The starting design was a minibinder with two helices and a C-terminal loop, modelled against L-rhamnose mutarotase.

Target: MTWEGKGMEGLPDEILRLDMKRYCLALDLKDDPQLIAEYEFWHRNVWPEIRKSLVDAGITEMQIYRLGNRLVMIMETDSSFSFERKEAMDKANPKVQEWEALMWKFQKPLPGTPVGEKWVLMDKIFEL

Starting binder: QEEEEEEEEELEEFIEYAETMLEVFEKMIEEIRENPNNENNDEAIRFMEDAMEDFIEQVIQALASGGGGHHLFIMFI

Predicted starting complex, target first:
Amino acid sequence: MTWEGKGMEGLPDEILRLDMKRYCLALDLKDDPQLIAEYEFWHRNVWPEIRKSLVDAGITEMQIYRLGNRLVMIMETDSSFSFERKEAMDKANPKVQEWEALMWKFQKPLPGTPVGEKWVLMDKIFEL
Amino acid sequence: QEEEEEEEEELEEFIEYAETMLEVFEKMIEEIRENPNNENNDEAIRFMEDAMEDFIEQVIQALASGGGGHHLFIMFI
């Protein structure tokens, strides 16, 4: 197949990328330097079962950034992912439940977070 | 009637989730108490008790606002 005038819209790669999603979420940490440092330690040593649970849910890329006590997560997912499916998988996974309990030591819902949510989905307000 | 049954199932699932998480918290706290090599047991227990209290407050608020319908916690890392 010859590439004739197809810029960023080349069929094979763009078709495969059309079913990929990117999400950005926010959360706070408790504003205690010792707890923040420990939170980062746990994320250098994420349990293998937790890594597997993320991949199994269809999460293909994930980064967490920190500024002070504010976190921003950027994740990309394949077409098998949905928040609803992730919730169902987590409720059936004891290791995820253990990890979640540990995370409550460090994490603090943002002001105004809807009841029952911790990581809050952000609105995309611009894209180049 | 279907809507009422769906809401009851969601509430039951939320309560079951909350009970499971409380058991996980209690197990983690007990493991800290039983660890003979942890010089900071009291501090570690206090941090986990505070975490459990934070979780309980979220559960209470969820129940007060109409239960655990679509208000399940999303677990990332």
């Amino acid at each position: 197949m010859t590439w004739e005038g197809k810029g960023m819209e080349g069929l094979p790669d763009e078709i495969l990328r059309l079913d990929m999603k990117r999400y950005c979420l926010a959360l706070d940490l408790k504003d205690d330097p010792q707890l923040i440092a420990e939170y980062e330690f746990w994320h250098r040593n994420v349990w293998p079962e937790i890594r597997k649970s993320l991949v199994d849910a269809g999460i293909t890329e994930m980064q967490i950034y920190r500024l002070g006590n504010r976190l921003v997560m950027i994740m990309e997912t394949d077409s098998s992912f949905s928040f609803e499916r992730k919730e169902a998988m987590d409720k059936a996974n004891p290791k995820v439940q253990e990890w979640e309990a540990l995370m409550w030591k460090f994490q603090k819902p943002l002001p105004g977070t809807p009841v029952g949510e911790k990581w809050v989905l952000m609105d995309k307000i611009f894209e180049l | 009637q279907e809507e009422e049954e769906e809401e009851e199932e969601e509430l039951e699932e939320f309560i079951e989730y909350a009970e499971t998480m409380l058991e996980v918290f209690e197990k983690m706290i007990e493991e800290i108490r039983e660890n003979p090599n942890n010089e900071n047991n009291d501090e570690a227990i206090r941090f986990m008790e505070d975490a459990m209290e934070d979780f309980i407050e979220q559960v209470i608020q969820a129940l007060a606002s109409g239960g655990g319908g679509h208000h399940l916690f999303i677990m990332f890392i």

All structures and binding effects here were computed, not measured. The binder's helices lay along the target helix spanning Gln97 to Lys105, while its terminal Phe76 and Ile77 reached into a largely hydrophobic pocket.

## Trial 1: positions 47 and 51

The binder edits were phenylalanine 47 to arginine and alanine 51 to leucine. Phe47 had touched target Leu35 and Lys105, and Ala51 target Trp104 and Lys105. The swap was predicted to leave a weaker binder, so the start remained the reference. Arg47 found no stable partner, and Leu51 kept only Lys105. Charge repulsion from that lysine or crowding by leucine may have contributed.

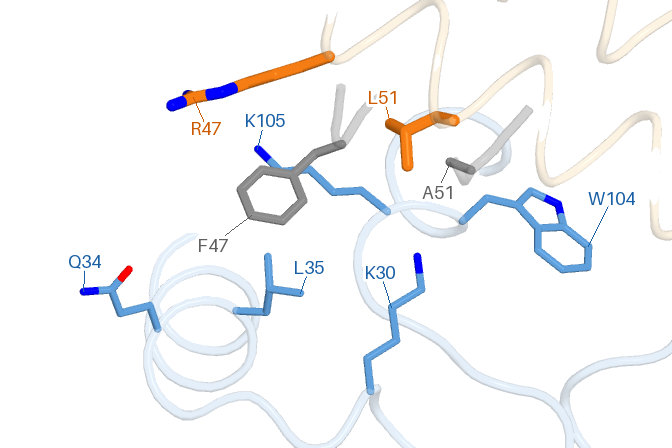
Phenylalanine 47 to arginine and alanine 51 to leucine (old gray, new orange), with target Leu35, Trp104 and Lys105 (blue). Throughout, dashed lines are the polar contacts of just the one model drawn; the text follows the consensus of the predictions, so the two can differ.

## Trial 2: positions 75, 76 and 77

This trial changed methionine 75 to tyrosine, phenylalanine 76 to methionine and isoleucine 77 to proline. Their target contacts had included Asp90, Phe83 and Trp99, respectively. With these edits, predicted association deteriorated. Tyr75 preserved its predecessor's contacts, but Met76 lost target Ile59 and Phe83, and Pro77 lost Ile64, Trp99 and a backbone hydrogen bond to Trp119. The pocket was probably less well filled.

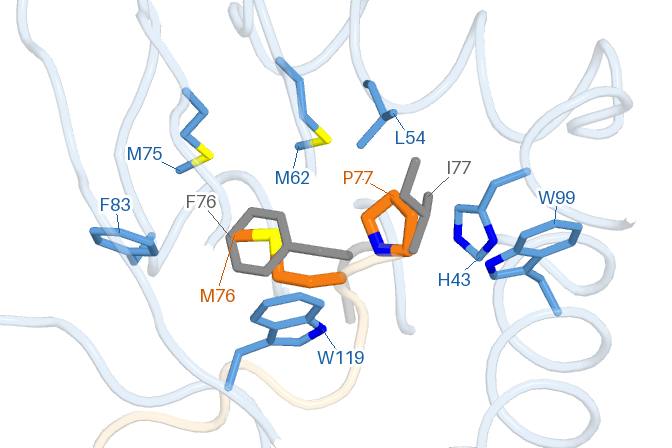
Phenylalanine 76 to methionine and isoleucine 77 to proline, with target His43, Phe83 and Trp119.

## Trial 3: positions 24 and 51

Next came valine 24 to isoleucine and alanine 51 to glycine. Val24 had rested against target Gln97, Glu98 and Ala101, and Ala51 against Trp104 and Lys105. The pair was predicted to favor complex formation and became the reference. Ile24 kept the same partners, Gly51 only grazed the target, and binder Met28 gained target Ala101. More bulk on one helix and less on the other may have improved the seating.

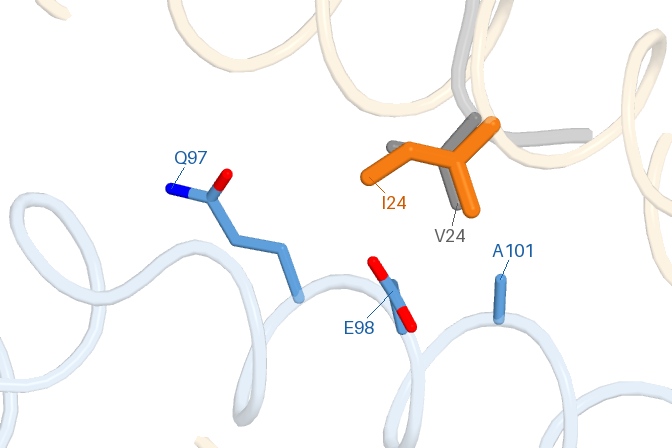
Valine 24 to isoleucine, with target Gln97, Glu98 and Ala101.

## Trial 4: positions 25, 50 and 73

The edits were phenylalanine 25 to glycine, aspartate 50 to asparagine and phenylalanine 73 to tyrosine. Phe25 had touched target Ala101 and Trp104, Asp50 had brushed Lys30, and Phe73 had met Trp104 and Gly116. The variant was expected to bind much less strongly. It could not be placed reliably, perhaps because glycine removed an interface ring and destabilized the helix.

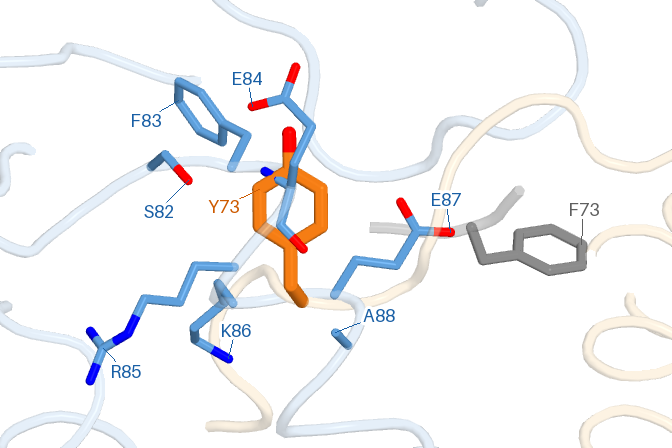
Phenylalanine 73 to tyrosine, overlaid on the reference pose, with target Phe83, Lys86 and Glu87.

## Trial 5: positions 54, 55 and 76

This trial combined aspartate 54 to glutamine, phenylalanine 55 to methionine and phenylalanine 76 to asparagine. The first two had touched target Trp104, with Asp54 also salt-bridging Lys30, while Phe76 filled the pocket. The prediction classed the mutant as strongly affinity-reducing. The Trp104 contacts survived, but the salt bridge vanished and Asn76 moved to target Trp99 and Glu100. A small amide was probably a poor substitute for a buried ring.

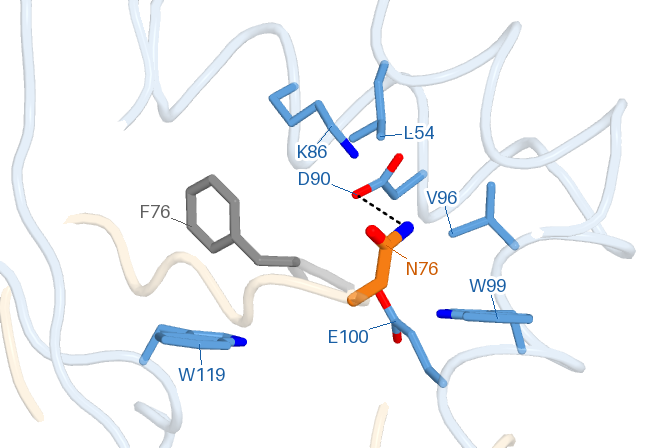
Phenylalanine 76 to asparagine, with target Trp99, Glu100 and Trp119.

## Trial 6: positions 20, 51 and 76

The edits were threonine 20 to arginine, glycine 51 to alanine and phenylalanine 76 to tyrosine. Thr20 had skimmed target Gln97, Gly51 had grazed Trp104, and Phe76's partners had included Met73, Phe83 and Trp119. Swapping these in left a weaker predicted binder. Arg20 hydrogen-bonded to Gln97 and Ala51 regained its original contacts, but Tyr76 left the pocket for target Glu100. Its hydroxyl may have been costly to bury.

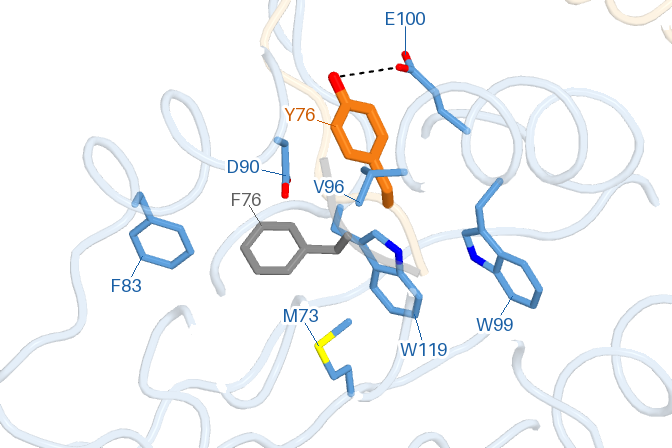
Phenylalanine 76 to tyrosine, with target Met73, Phe83 and Glu100.

## Trial 7: positions 25, 62 and 76

Next were phenylalanine 25 to tyrosine, alanine 62 to proline and phenylalanine 76 to arginine. Phe25 had met target Ala101 and Trp104, Ala62 had brushed Val115, and Phe76 had occupied the pocket. With these edits, modelled association deteriorated sharply. Tyr25 hydrogen-bonded to the Ala101 backbone but lost Trp104, and Arg76 formed salt bridges with target Asp90 and Glu100. These apparently could not replace hydrophobic burial, and proline may also have strained its helix.

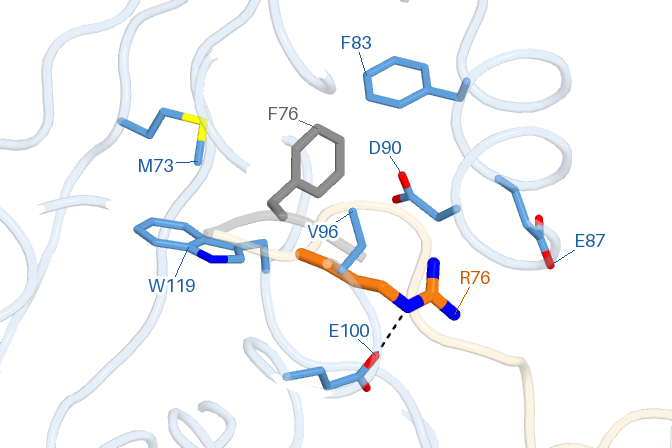
Phenylalanine 76 to arginine, with target Asp90, Glu100 and Trp119.

## Trial 8: positions 24 and 25

This trial changed isoleucine 24 to asparagine and phenylalanine 25 to valine. Together they had covered target Gln97, Glu98, Ala101 and Trp104. The edits were computed to strongly disfavor complex formation. No dependable arrangement emerged, plausibly because the first helix had lost much of its hydrophobic face.

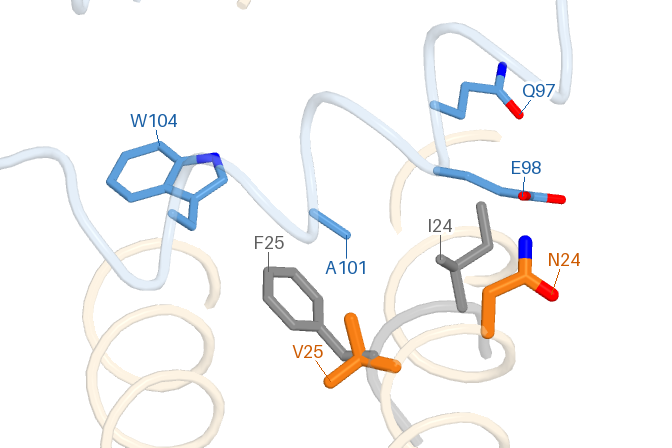
Isoleucine 24 to asparagine and phenylalanine 25 to valine, overlaid on the reference pose, with target Ala101 and Trp104.

## Trial 9: positions 73 and 74

The edits were phenylalanine 73 to alanine and isoleucine 74 to asparagine. Phe73 had touched target Trp104 and Gly116, and Ile74 target Phe83. The variant was predicted to bind far less strongly. Its placement was uncertain, suggesting that these nonpolar side chains had helped hold the loop down.

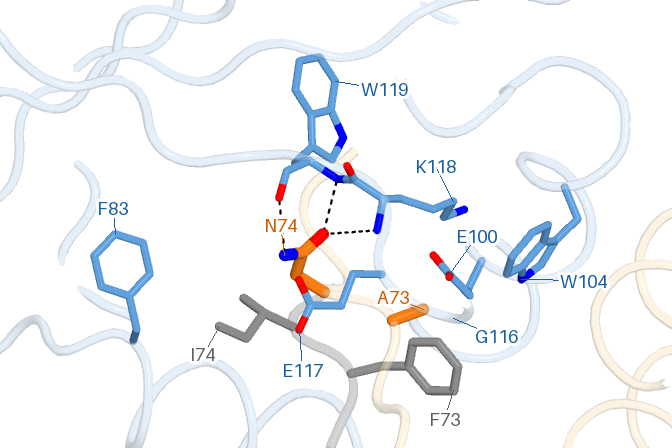
Phenylalanine 73 to alanine and isoleucine 74 to asparagine, with target Phe83, Trp104 and Gly116.

## Trial 10: positions 20, 72 and 73

This trial combined threonine 20 to arginine, leucine 72 to lysine and phenylalanine 73 to proline. Thr20 had grazed target Gln97, Leu72 had met Glu87 and Lys91, and Phe73 had met Trp104 and Gly116. The computed classification was strongly affinity-reducing. There were no trustworthy contacts to inspect, but losing the ring and constraining the loop were plausible causes.

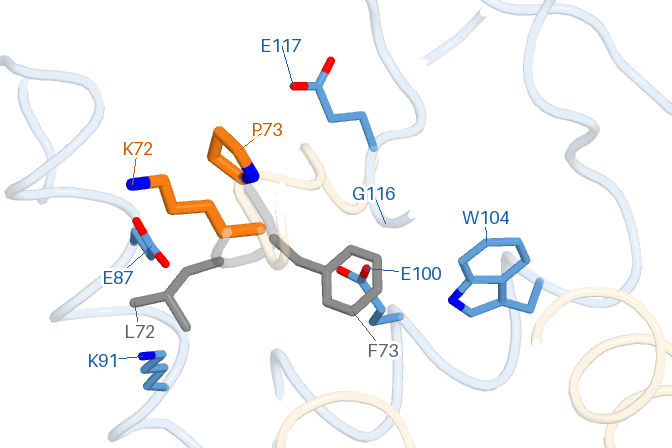
Leucine 72 to lysine and phenylalanine 73 to proline, with target Glu87, Lys91 and Trp104.

## Trial 11: positions 54 and 72

Next came aspartate 54 to tryptophan and leucine 72 to tyrosine. Asp54 had engaged target Lys30 and Trp104, and Leu72 target Glu87 and Lys91. Swapping in the aromatics was expected to leave a weaker binder. Trp54 touched target Lys30, Trp104 and Lys108 and made hydrogen bonds to the target backbone, while Tyr72 shifted to Phe83 and Glu84. The new contacts may not have repaid the lost salt bridge.

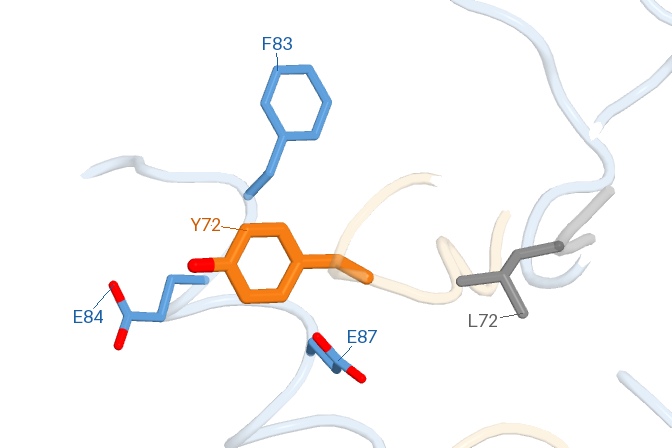
Leucine 72 to tyrosine, with the old binder overlaid on the new pose beside target Phe83, Glu84 and Glu87.

## Trial 12: positions 51 and 73

The edits were glycine 51 to aspartate and phenylalanine 73 to methionine. Gly51 had lightly touched target Lys30, Trp104 and Lys105, while Phe73 lay against Trp104 and Gly116. With this pair, predicted association fell steeply. No credible binding mode appeared. Aspartate may have lacked room despite the nearby lysines, or flexible methionine may have replaced the ring poorly.

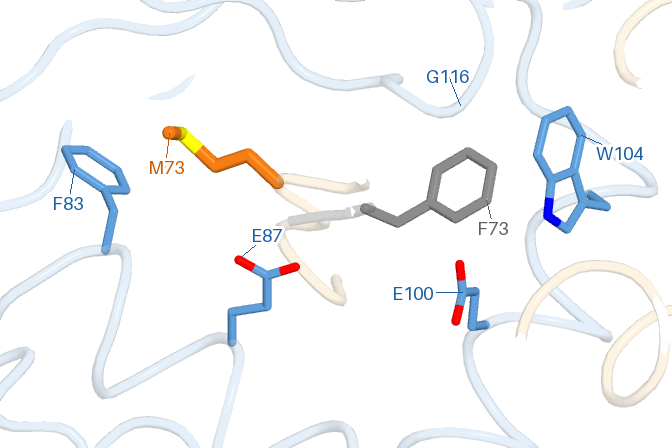
Phenylalanine 73 to methionine, with target Glu100, Trp104 and Gly116.

## Trial 13: positions 25 and 70

This trial changed phenylalanine 25 to tryptophan and histidine 70 to phenylalanine. Phe25 had contacted target Ala101 and Trp104, while His70 scarcely reached Val115. In the model, the edits strongly disfavored complex formation. Trp25 kept both partners and added a hydrogen bond, and Phe70 stayed peripheral. However, binder Met28, Met48 and Asp54 lost contacts, and binder Glu13 approached the like-charged target Glu87. The larger ring may have shifted the helices.

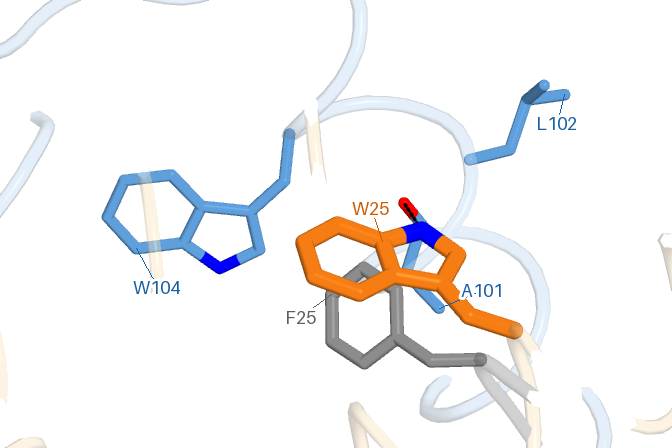
Phenylalanine 25 to tryptophan, with target Ala101, Leu102 and Trp104.

## Trial 14: positions 21, 62 and 72

The edits were methionine 21 to arginine, alanine 62 to valine and leucine 72 to phenylalanine. Met21 had nestled among target Gln97, Glu100 and Ala101, Ala62 had skimmed Val115, and Leu72 had met Glu87 and Lys91. The variant was computed to bind much less strongly. Its position remained unresolved, possibly because arginine put a charge into a snug site.

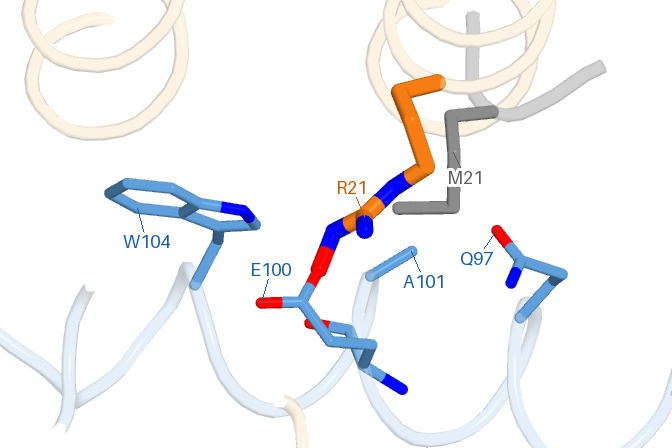
Methionine 21 to arginine, with target Gln97, Glu100 and Ala101.

## Trial 15: positions 28, 47 and 58

This trial combined methionine 28 to arginine, phenylalanine 47 to glutamine and glutamine 58 to phenylalanine. Met28 had touched target Glu98, Ala101 and Leu102, Phe47 had met Leu35 and Lys105, and Gln58 had met Trp104. The prediction classed the mutant as affinity-enhancing, and it became the reference. Arg28 only brushed Leu102, Gln47 kept both partners, and Phe58 reached target Gly116 as well as Trp104. Polar edges and another ring near Trp104 may have suited the surface, though no edit was isolated.

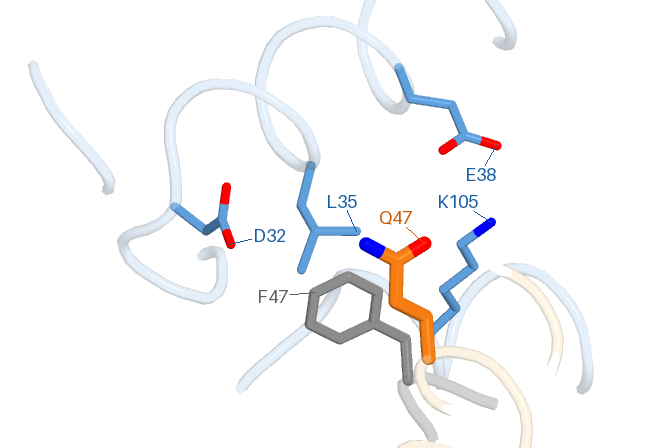
Phenylalanine 47 to glutamine, with target Leu35, Glu38 and Lys105.

## Trial 16: positions 24 and 25

Next were isoleucine 24 to serine and phenylalanine 25 to tryptophan. Ile24 had touched target Gln97 and Glu98, and Phe25 target Ala101 and Trp104. The swap left a far weaker predicted binder. It had no reliable placement, and shrinking one side chain while enlarging its neighbor probably spoiled the fit.

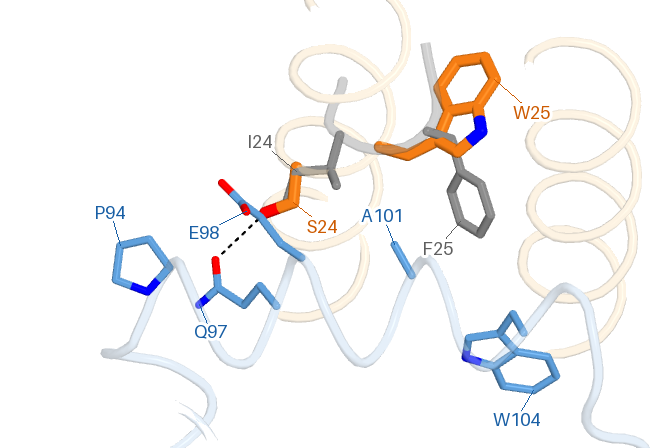
Isoleucine 24 to serine and phenylalanine 25 to tryptophan, with target Gln97, Ala101 and Trp104.

## Trial 17: positions 55, 62 and 74

The edits were phenylalanine 55 to lysine, alanine 62 to leucine and isoleucine 74 to methionine. Phe55 had rested on target Trp104, Ala62 had grazed Val115, and Ile74 had met Phe83. With these edits, computed association deteriorated greatly. No convincing complex emerged. Lysine may have disrupted the aromatic cluster around Trp104.

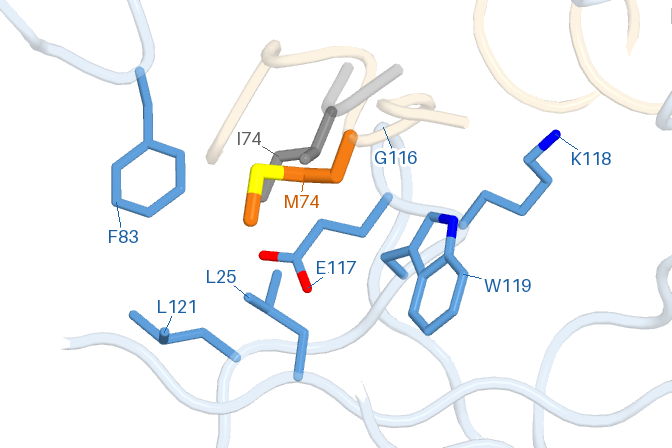
Isoleucine 74 to methionine, with target Phe83 and Trp119.

## What the target wanted

The best design came from trial 15 and was predicted to bind far better than the start, with a confidently modelled interface. It carried Ile24, Arg28, Gln47, Gly51 and Phe58.

Final binder: QEEEEEEEEELEEFIEYAETMLEIFEKRIEEIRENPNNENNDEAIRQMEDGMEDFIEFVIQALASGGGGHHLFIMFI

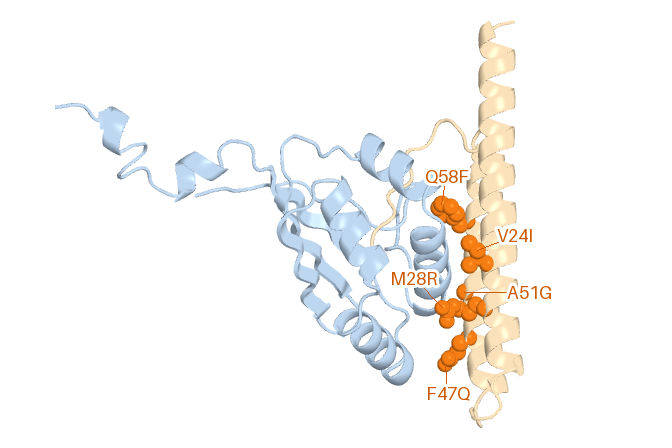
The final complex, with the target pale blue, the binder pale orange and side chains changed from the start as orange spheres.

Every trial bundled edits, so individual preferences remained inferences. The predictions favored nonpolar Met21 and Ile24 along the target helix, and binder Phe25, Phe55 and Phe58 around target Trp104. They also favored tiny Gly51 and an Asp54 paired with target Lys30, while positions 28 and 47 accepted polar residues. In the binder's loop, they favored hydrophobic Phe73 and Ile74, with Phe76 and Ile77 in the pocket.

The predictions argued against resizing Phe25, replacing Phe73 or Phe76, enlarging position 51, or making positions 21, 24 or 55 polar. Keeping the hydrophobic fit generally fared better than trading it for new hydrogen bonds or salt bridges.